# Side-chain swaps in a minibinder for demethylmenaquinone methyltransferase

The target is demethylmenaquinone methyltransferase from Bacteroidota.

Target sequence: METKHEHPEDKRRSLYRMFTRVPSSYDLMNRLLTLGLDERWRKKAAKKCLAAGPSRVMDLCTGTGDMVMHLSRLSKNGKRELHALDFSPPMLNLARKKVAKKALIPIRFTEGDAASMPYETGYFDAITVGFAFRNLTYRNPHTPDHLSEILRIIRKDGRLVIVETAQPDNRLLKFLFRLYMKVFVARLGGWISGHRAAYRYLAYSAIHYYTPAEIKELLLQSGFSRVETYPLMGGIAAIYVAVK

Starting binder sequence: MDERDRVFLELKDFIRRNRDDISPEEAFSFVSFAYFLVSVNLASSSDPEEREDMENVLDQYDRAMDYIRENS

Every structure and binding outcome here comes from computation, not from experiment.

## 1. Phe30Val/Ala34Gln

The starting binder is our first reference, the design a variant must beat. In its second helix, Phe30 lies against target Leu32, Tyr180, Phe184 and Trp191, and Ala34 also touches Tyr180.

The double swap comes out behind in the prediction and is dropped. The variant cannot be placed reliably, so its contacts are unknown. Valine may be too small or glutamine too bulky and polar, but this step cannot separate the two.

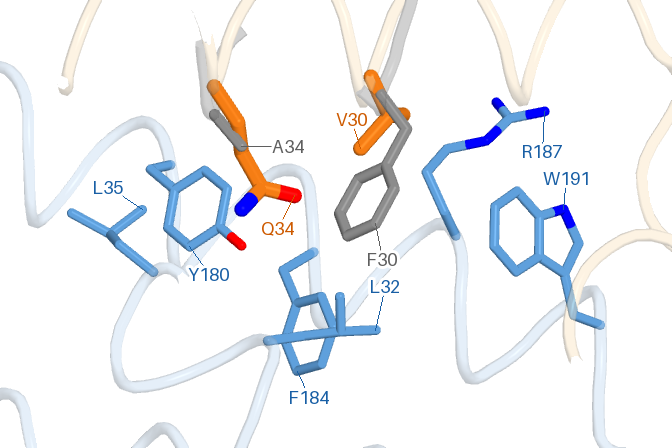
Phe30Val/Ala34Gln laid onto the reference pose, with old side chains gray, new ones orange, and target residues, including Leu32, Tyr180, Phe184 and Trp191, blue. Here and below, any dashes link polar atoms that lie close in one sampled model; some don't hold up in repeat predictions, and the text doesn't count them.

## 2. Arg6Tyr

Arg6, in the binder's first helix, forms a salt bridge with target Glu39 while lying close to the like charge of target Arg31.

With tyrosine, predicted binding is essentially unchanged, and the reference stays. The new side chain touches both residues and hydrogen-bonds to Arg31. Losing an attraction and relieving a repulsion may roughly cancel.

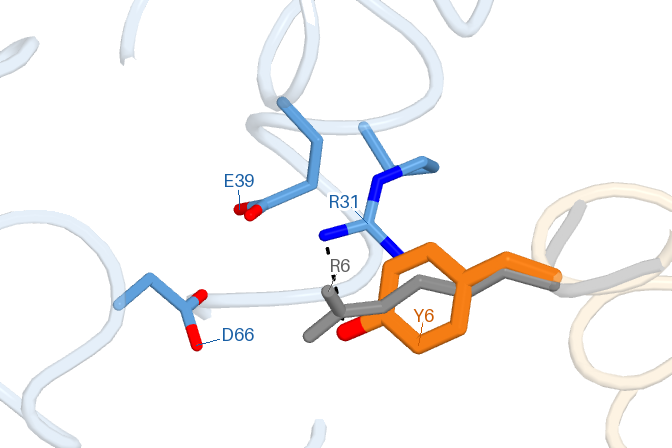
Arg6Tyr with target Arg31, Glu39 and Asp66.

## 3. Phe14Val

Further along helix 1, binder Phe14 rests against a hydrophobic group of target residues: Leu28, Trp191 and Ile192.

The variant comes out about level in the prediction and is not kept. Valine reaches only Leu28, so the contacts do not explain why the smaller side chain is tolerated.

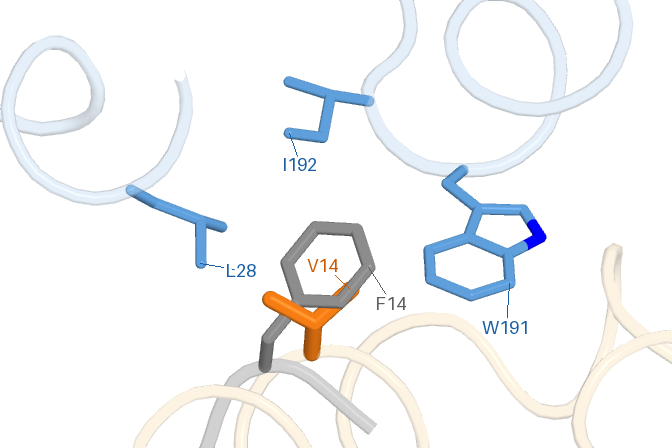
Phe14Val beside target Leu28, Trp191 and Ile192.

## 4. Asp21Lys

This swap reverses the charge of binder Asp21, a helix 1 residue that only grazes target Trp191.

Predicted binding is improved, and the variant becomes the reference. Lysine has just as little contact with Trp191. Elsewhere, binder Leu37 gains target Phe177, while binder Glu3 loses a backbone hydrogen bond to target Arg40. Local contacts offer no clear explanation, though an effect on overall charge or helix conformation is possible.

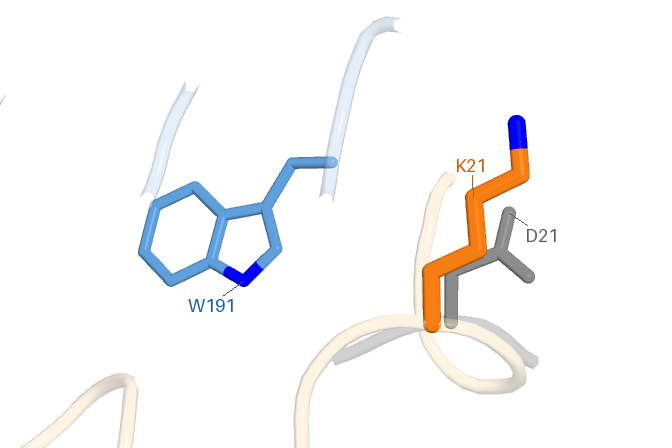
Asp21Lys near target Trp191.

## 5. Phe33Leu/Ser44Leu

Both positions lie in binder helix 2. Phe33 touches target Leu179, Tyr180 and Val183, whereas Ser44 has no lasting contact with the target.

The pair comes out far ahead in the prediction and is carried forward. Leu33 keeps the same partners, and Leu44 reaches target Leu173. Binder Val40 also gains target Leu172, and binder Glu50 gains target Leu232. A longer hydrophobic face on helix 2 is a plausible reason, although neither swap is tested alone.

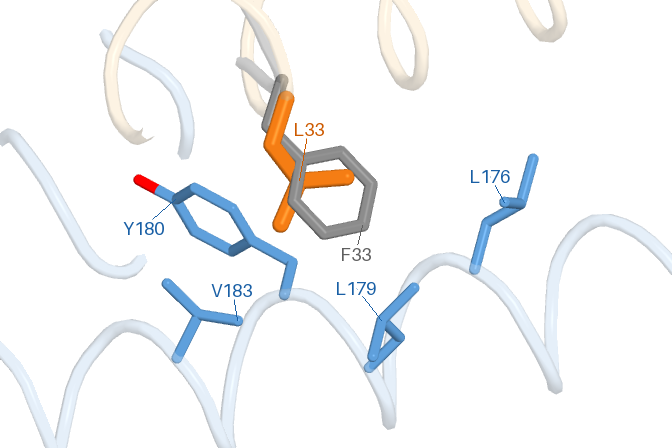
Phe33Leu among target Leu176, Leu179, Tyr180 and Val183.

## 6. Phe30Ile/Tyr61Gln

Binder Phe30 sits among target Leu32, Tyr180, Phe184 and Trp191. Tyr61, in binder helix 3, hydrogen-bonds to the backbone of target Leu35.

Predicted binding is sharply reduced, so the reference holds. No dependable bound arrangement emerges. Isoleucine lacks the broad face of a ring, and glutamine may not reach as far as tyrosine's hydroxyl; either or both could be responsible.

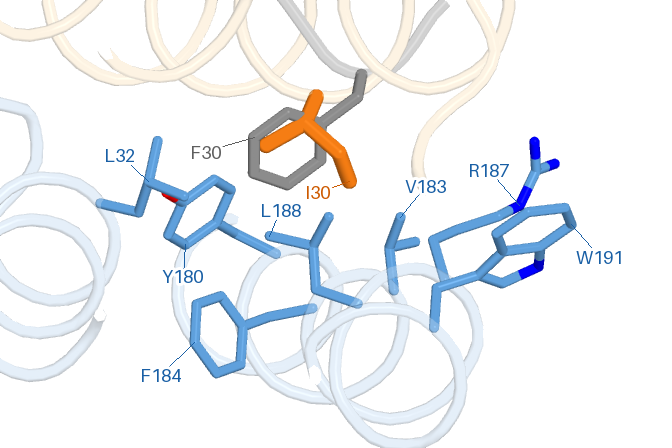
Phe30Ile with target residues including Leu32, Tyr180, Phe184 and Trp191.

## 7. Ala34Phe/Asn56Gln

The methyl group of binder Ala34 meets target Tyr180, and Asn56 in binder helix 3 hydrogen-bonds to target Arg40. Both swaps add size.

This variant falls far behind in the prediction and is discarded. Its position on the target is uncertain. A phenyl ring may not fit where alanine does, and glutamine's extra carbon could misplace the hydrogen-bonding amide.

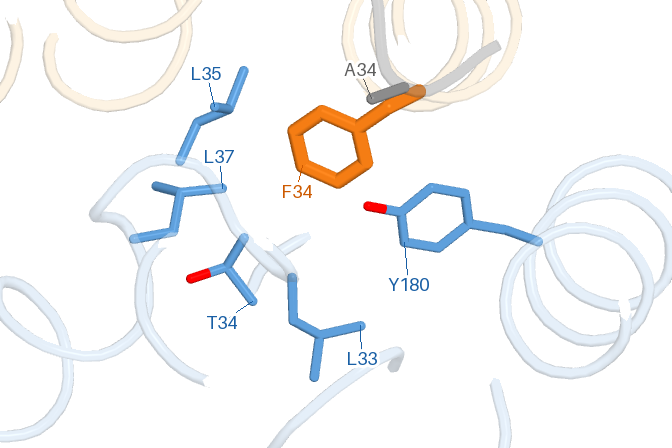
Ala34Phe with target residues including Leu35, Leu37 and Tyr180.

## 8. Glu3Leu

In the binder's N-terminal loop, Glu3 lies against target Arg40 and forms a salt bridge with it.

Leucine leaves predicted binding about the same, and Glu3 is retained. Leu3 touches target Glu39 and Arg40 and makes a backbone hydrogen bond to the latter. These contacts may offset the lost charge pair and the losses elsewhere, which include the salt bridge from binder Glu26 to target Arg187.

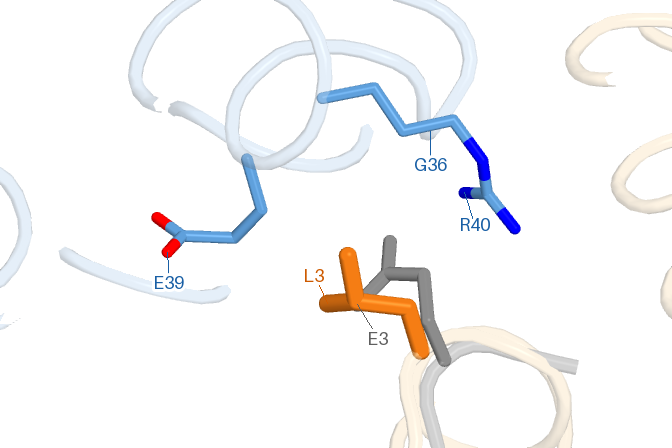
Glu3Leu beside target Gly36, Glu39 and Arg40.

## 9. Ala34Leu/Phe36Ala

Here one side chain in binder helix 2 grows and another shrinks. In the reference, Ala34 contacts target Tyr180 and Phe36 contacts target Leu176.

The result is a large reduction in predicted binding, and neither swap is kept. Leu34 touches target Leu35 as well as Tyr180, but Ala36 has no stable partner. Binder Glu26 and Val40 also lose their links to target Arg187 and Leu172, respectively. Bulk at 34 may shift the helix, or the missing ring at 36 may cost useful packing.

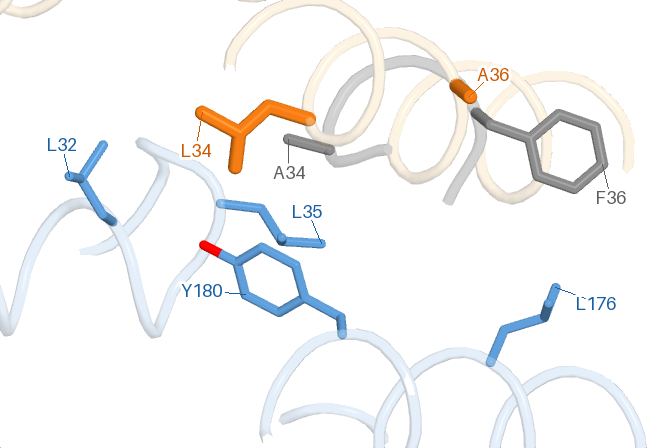
Ala34Leu/Phe36Ala with target Leu32, Leu35, Leu176 and Tyr180.

## 10. Phe30Leu

This step changes binder Phe30 alone, replacing the ring that meets target Leu32, Tyr180, Phe184 and Trp191.

Leucine comes out behind in the prediction, so phenylalanine stays. Leu30 holds on to Tyr180 and Trp191 but loses Leu32 and Phe184. The site appears to need the breadth of an aromatic ring as well as hydrophobicity, which also fits the paired valine and isoleucine swaps.

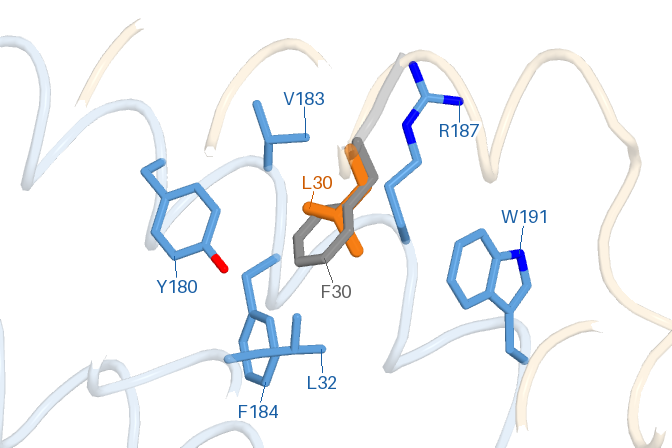
Phe30Leu amid target residues including Leu32, Tyr180, Phe184 and Trp191.

## 11. Glu50Met

Glu50, in binder helix 3, leans on target Leu232 and hydrogen-bonds to the backbone of target Met233.

Predicted binding is reduced, and the swap is set aside. Methionine preserves the Leu232 contact but not the hydrogen bond. That bond probably matters, since the variant trails even with a new salt bridge between binder Glu49 and target Lys44.

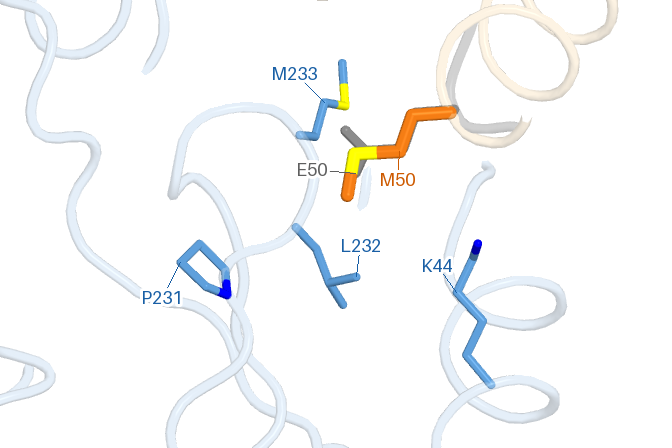
Glu50Met near target Lys44, Pro231, Leu232 and Met233.

## 12. Ala27Met/Tyr61Val

Ala27 in binder helix 2 only brushes target Trp191, while binder Tyr61 makes its hydrogen bond to the backbone of target Leu35.

Together the swaps land far behind in the prediction, leaving the reference in place. The modelled complex is too uncertain to read. Valine's side chain cannot hydrogen-bond, and both variants lacking Tyr61 fare very poorly, which suggests that the tyrosine matters. Each carries a second swap, however.

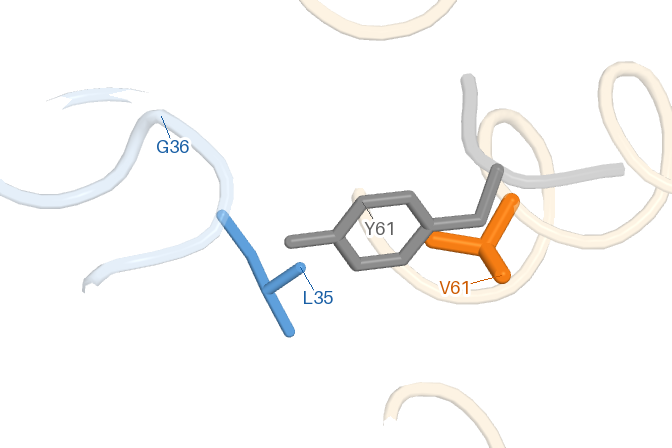
Tyr61Val beside target Leu35 and Gly36.

## 13. Glu26Phe

Glu26, in binder helix 2, forms a salt bridge with target Arg187. The swap trades its charge for an aromatic ring.

The variant comes out behind in the prediction and is not adopted. Phe26 settles against target Leu188 and Trp191, while binder Phe14 and Phe30 both lose Trp191, with Phe30 picking up Leu188. The new ring seems to compete with its neighbors for the same surface, and it gives up the salt bridge too.

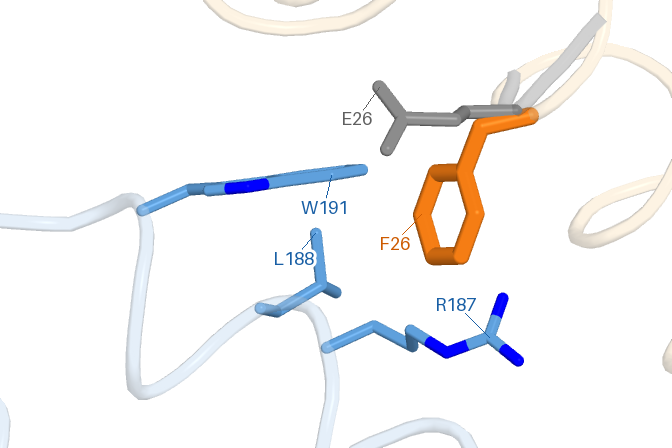
Glu26Phe with target Arg187, Leu188 and Trp191.

## 14. Phe36Arg/Val40Ser

On binder helix 2, Phe36 touches target Leu176, and Val40 touches target Leu172 and Leu176.

With both made polar, predicted binding is reduced, and the reference stands. Arg36 finds no consistent partner, and Ser40 scarcely reaches Leu176. The likely cost is hydrophobic packing, as leucine side chains offer no polar partner to a charge or a hydroxyl. Each swap's share is unknown.

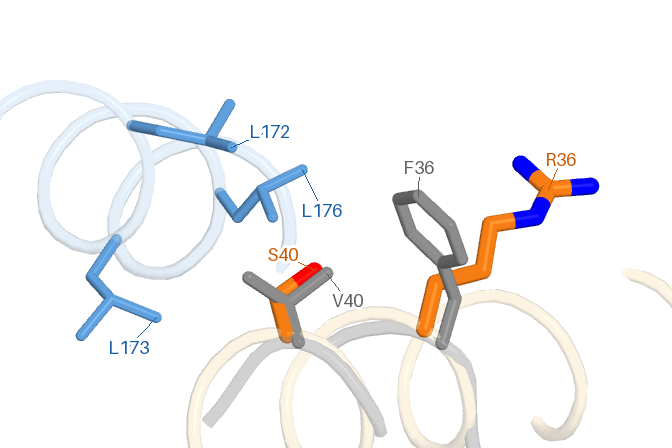
Phe36Arg/Val40Ser opposite target Leu172, Leu173 and Leu176.

## 15. Arg4Lys

Arg4 lies in the binder's N-terminal loop and makes no sustained contact with the target.

Predicted binding is effectively unchanged, so arginine remains. Lysine does not engage the target either, and keeping the same charge at such a position presumably disturbs little.

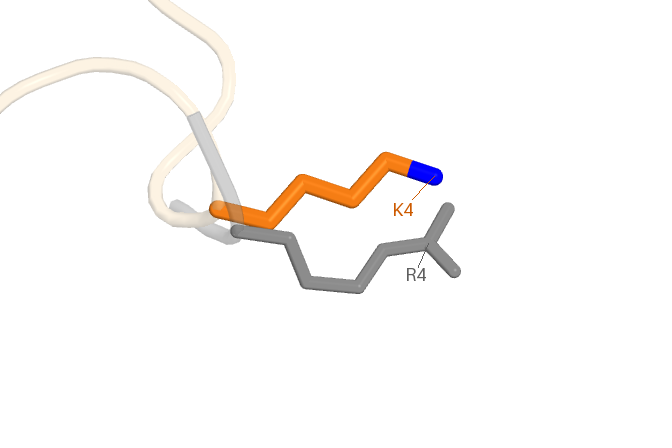
Arg4Lys, with no target residue near enough to be drawn.

## 16. Phe14Leu

We return to binder Phe14, which still contacts target Leu28, Trp191 and Ile192.

The leucine variant comes out behind in the prediction and is dropped. It keeps Leu28 and Trp191 but loses Ile192. That loss is not a sufficient explanation, because valine loses more in step 3 with no clear penalty. The reference has changed since then, so the effect may depend on the surrounding sequence.

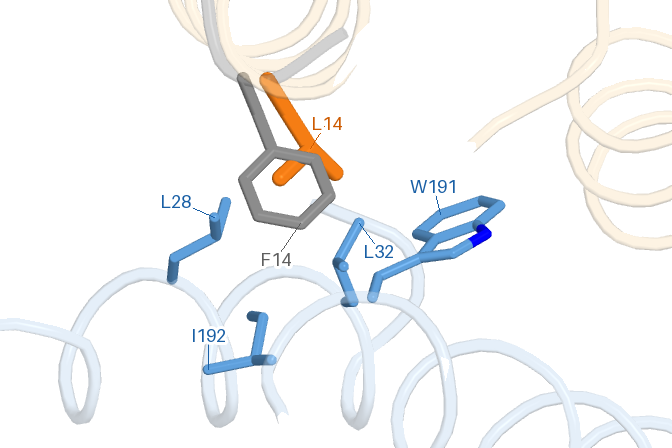
Phe14Leu with target Leu28, Leu32, Trp191 and Ile192.

## 17. Asn56Phe

Binder Asn56, a hydrogen-bond partner of target Arg40, now changes on its own.

Predicted binding is greatly reduced, and asparagine is kept. The variant has no trustworthy placement from which to read contacts. Phenylalanine removes the amide and adds bulk beside a charged residue. A short polar side chain probably suits this spot, which is consistent with the paired glutamine swap in step 7.

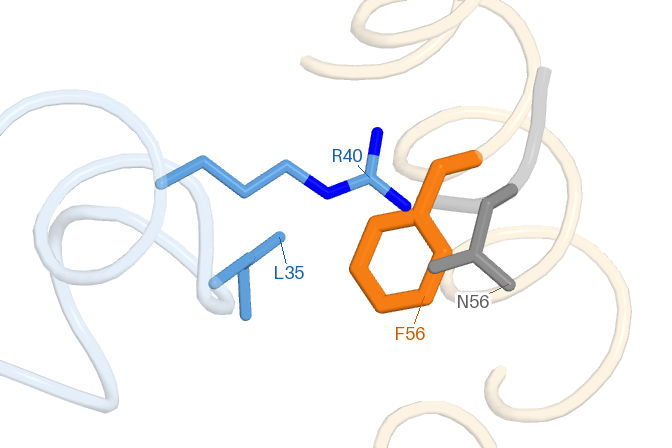
Asn56Phe near target Leu35 and Arg40.

## 18. Asn41Ala

Asn41, in binder helix 2, touches target Leu173 and Met233 and hydrogen-bonds to the Met233 backbone.

Alanine comes out ahead in the prediction, giving a new reference. Ala41 retains only the packing against Met233. Elsewhere, binder Leu44 gains target Asn170, binder Phe14 gains target Met29, and binder Glu3 recovers its backbone hydrogen bond to target Arg40. A small, helix-favoring residue may let the binder seat better, outweighing the lost hydrogen bond.

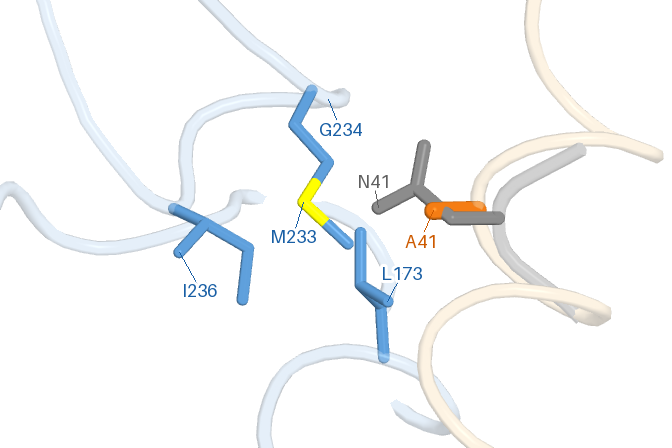
Asn41Ala with target Leu173, Met233, Gly234 and Ile236.

## What the target wants from a binder

The best design overall carries Asp21Lys/Phe33Leu/Asn41Ala/Ser44Leu and comes out far ahead of the start in the prediction, with a confidently modelled interface.

Final binder sequence: MDERDRVFLELKDFIRRNRDKISPEEAFSFVSLAYFLVSVALALSSDPEEREDMENVLDQYDRAMDYIRENS

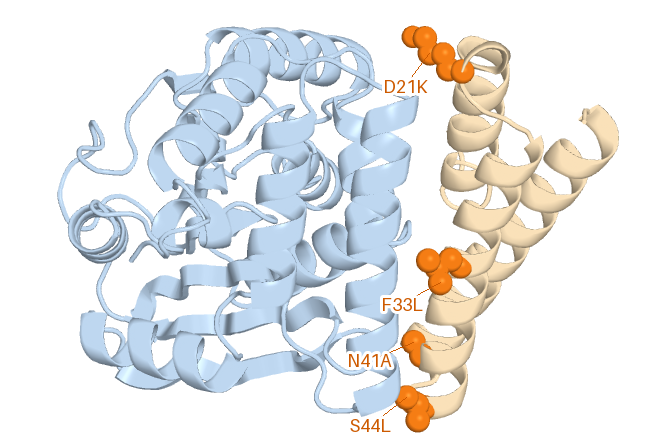
The whole final complex, with the target pale blue, the binder pale orange, and side chains that differ from the start as orange spheres.

The predictions favor a long hydrophobic face on binder helix 2. It has an aromatic Phe30 against target Leu32, Tyr180, Val183 and Phe184, followed by nonpolar side chains at binder positions 33, 36, 37, 40 and 44 along the target helix from Leu172 to Val183. Alanine is preferred to asparagine at binder position 41. Small size also seems to suit position 34, though larger residues there appear only in double swaps. On helix 1, Phe14 is the safer choice, and Lys21 is favored for reasons the contacts leave open.

Around this face, the predictions favor keeping well-placed polar groups: binder Glu26 near target Arg187, binder Glu50 at the backbone of target Met233, binder Asn56 at target Arg40 and, less certainly, binder Tyr61 at the backbone of target Leu35. Binder Asp53 forms salt bridges with target Arg40 and Lys44 but is never varied. Binder positions 3, 4 and 6 tolerate the swaps tried.

The predictions argue against shrinking the binder's ring at 30, adding bulk at 34, making 36 and 40 polar together, or replacing the polar groups at 26, 50 and 56 with hydrophobic ones.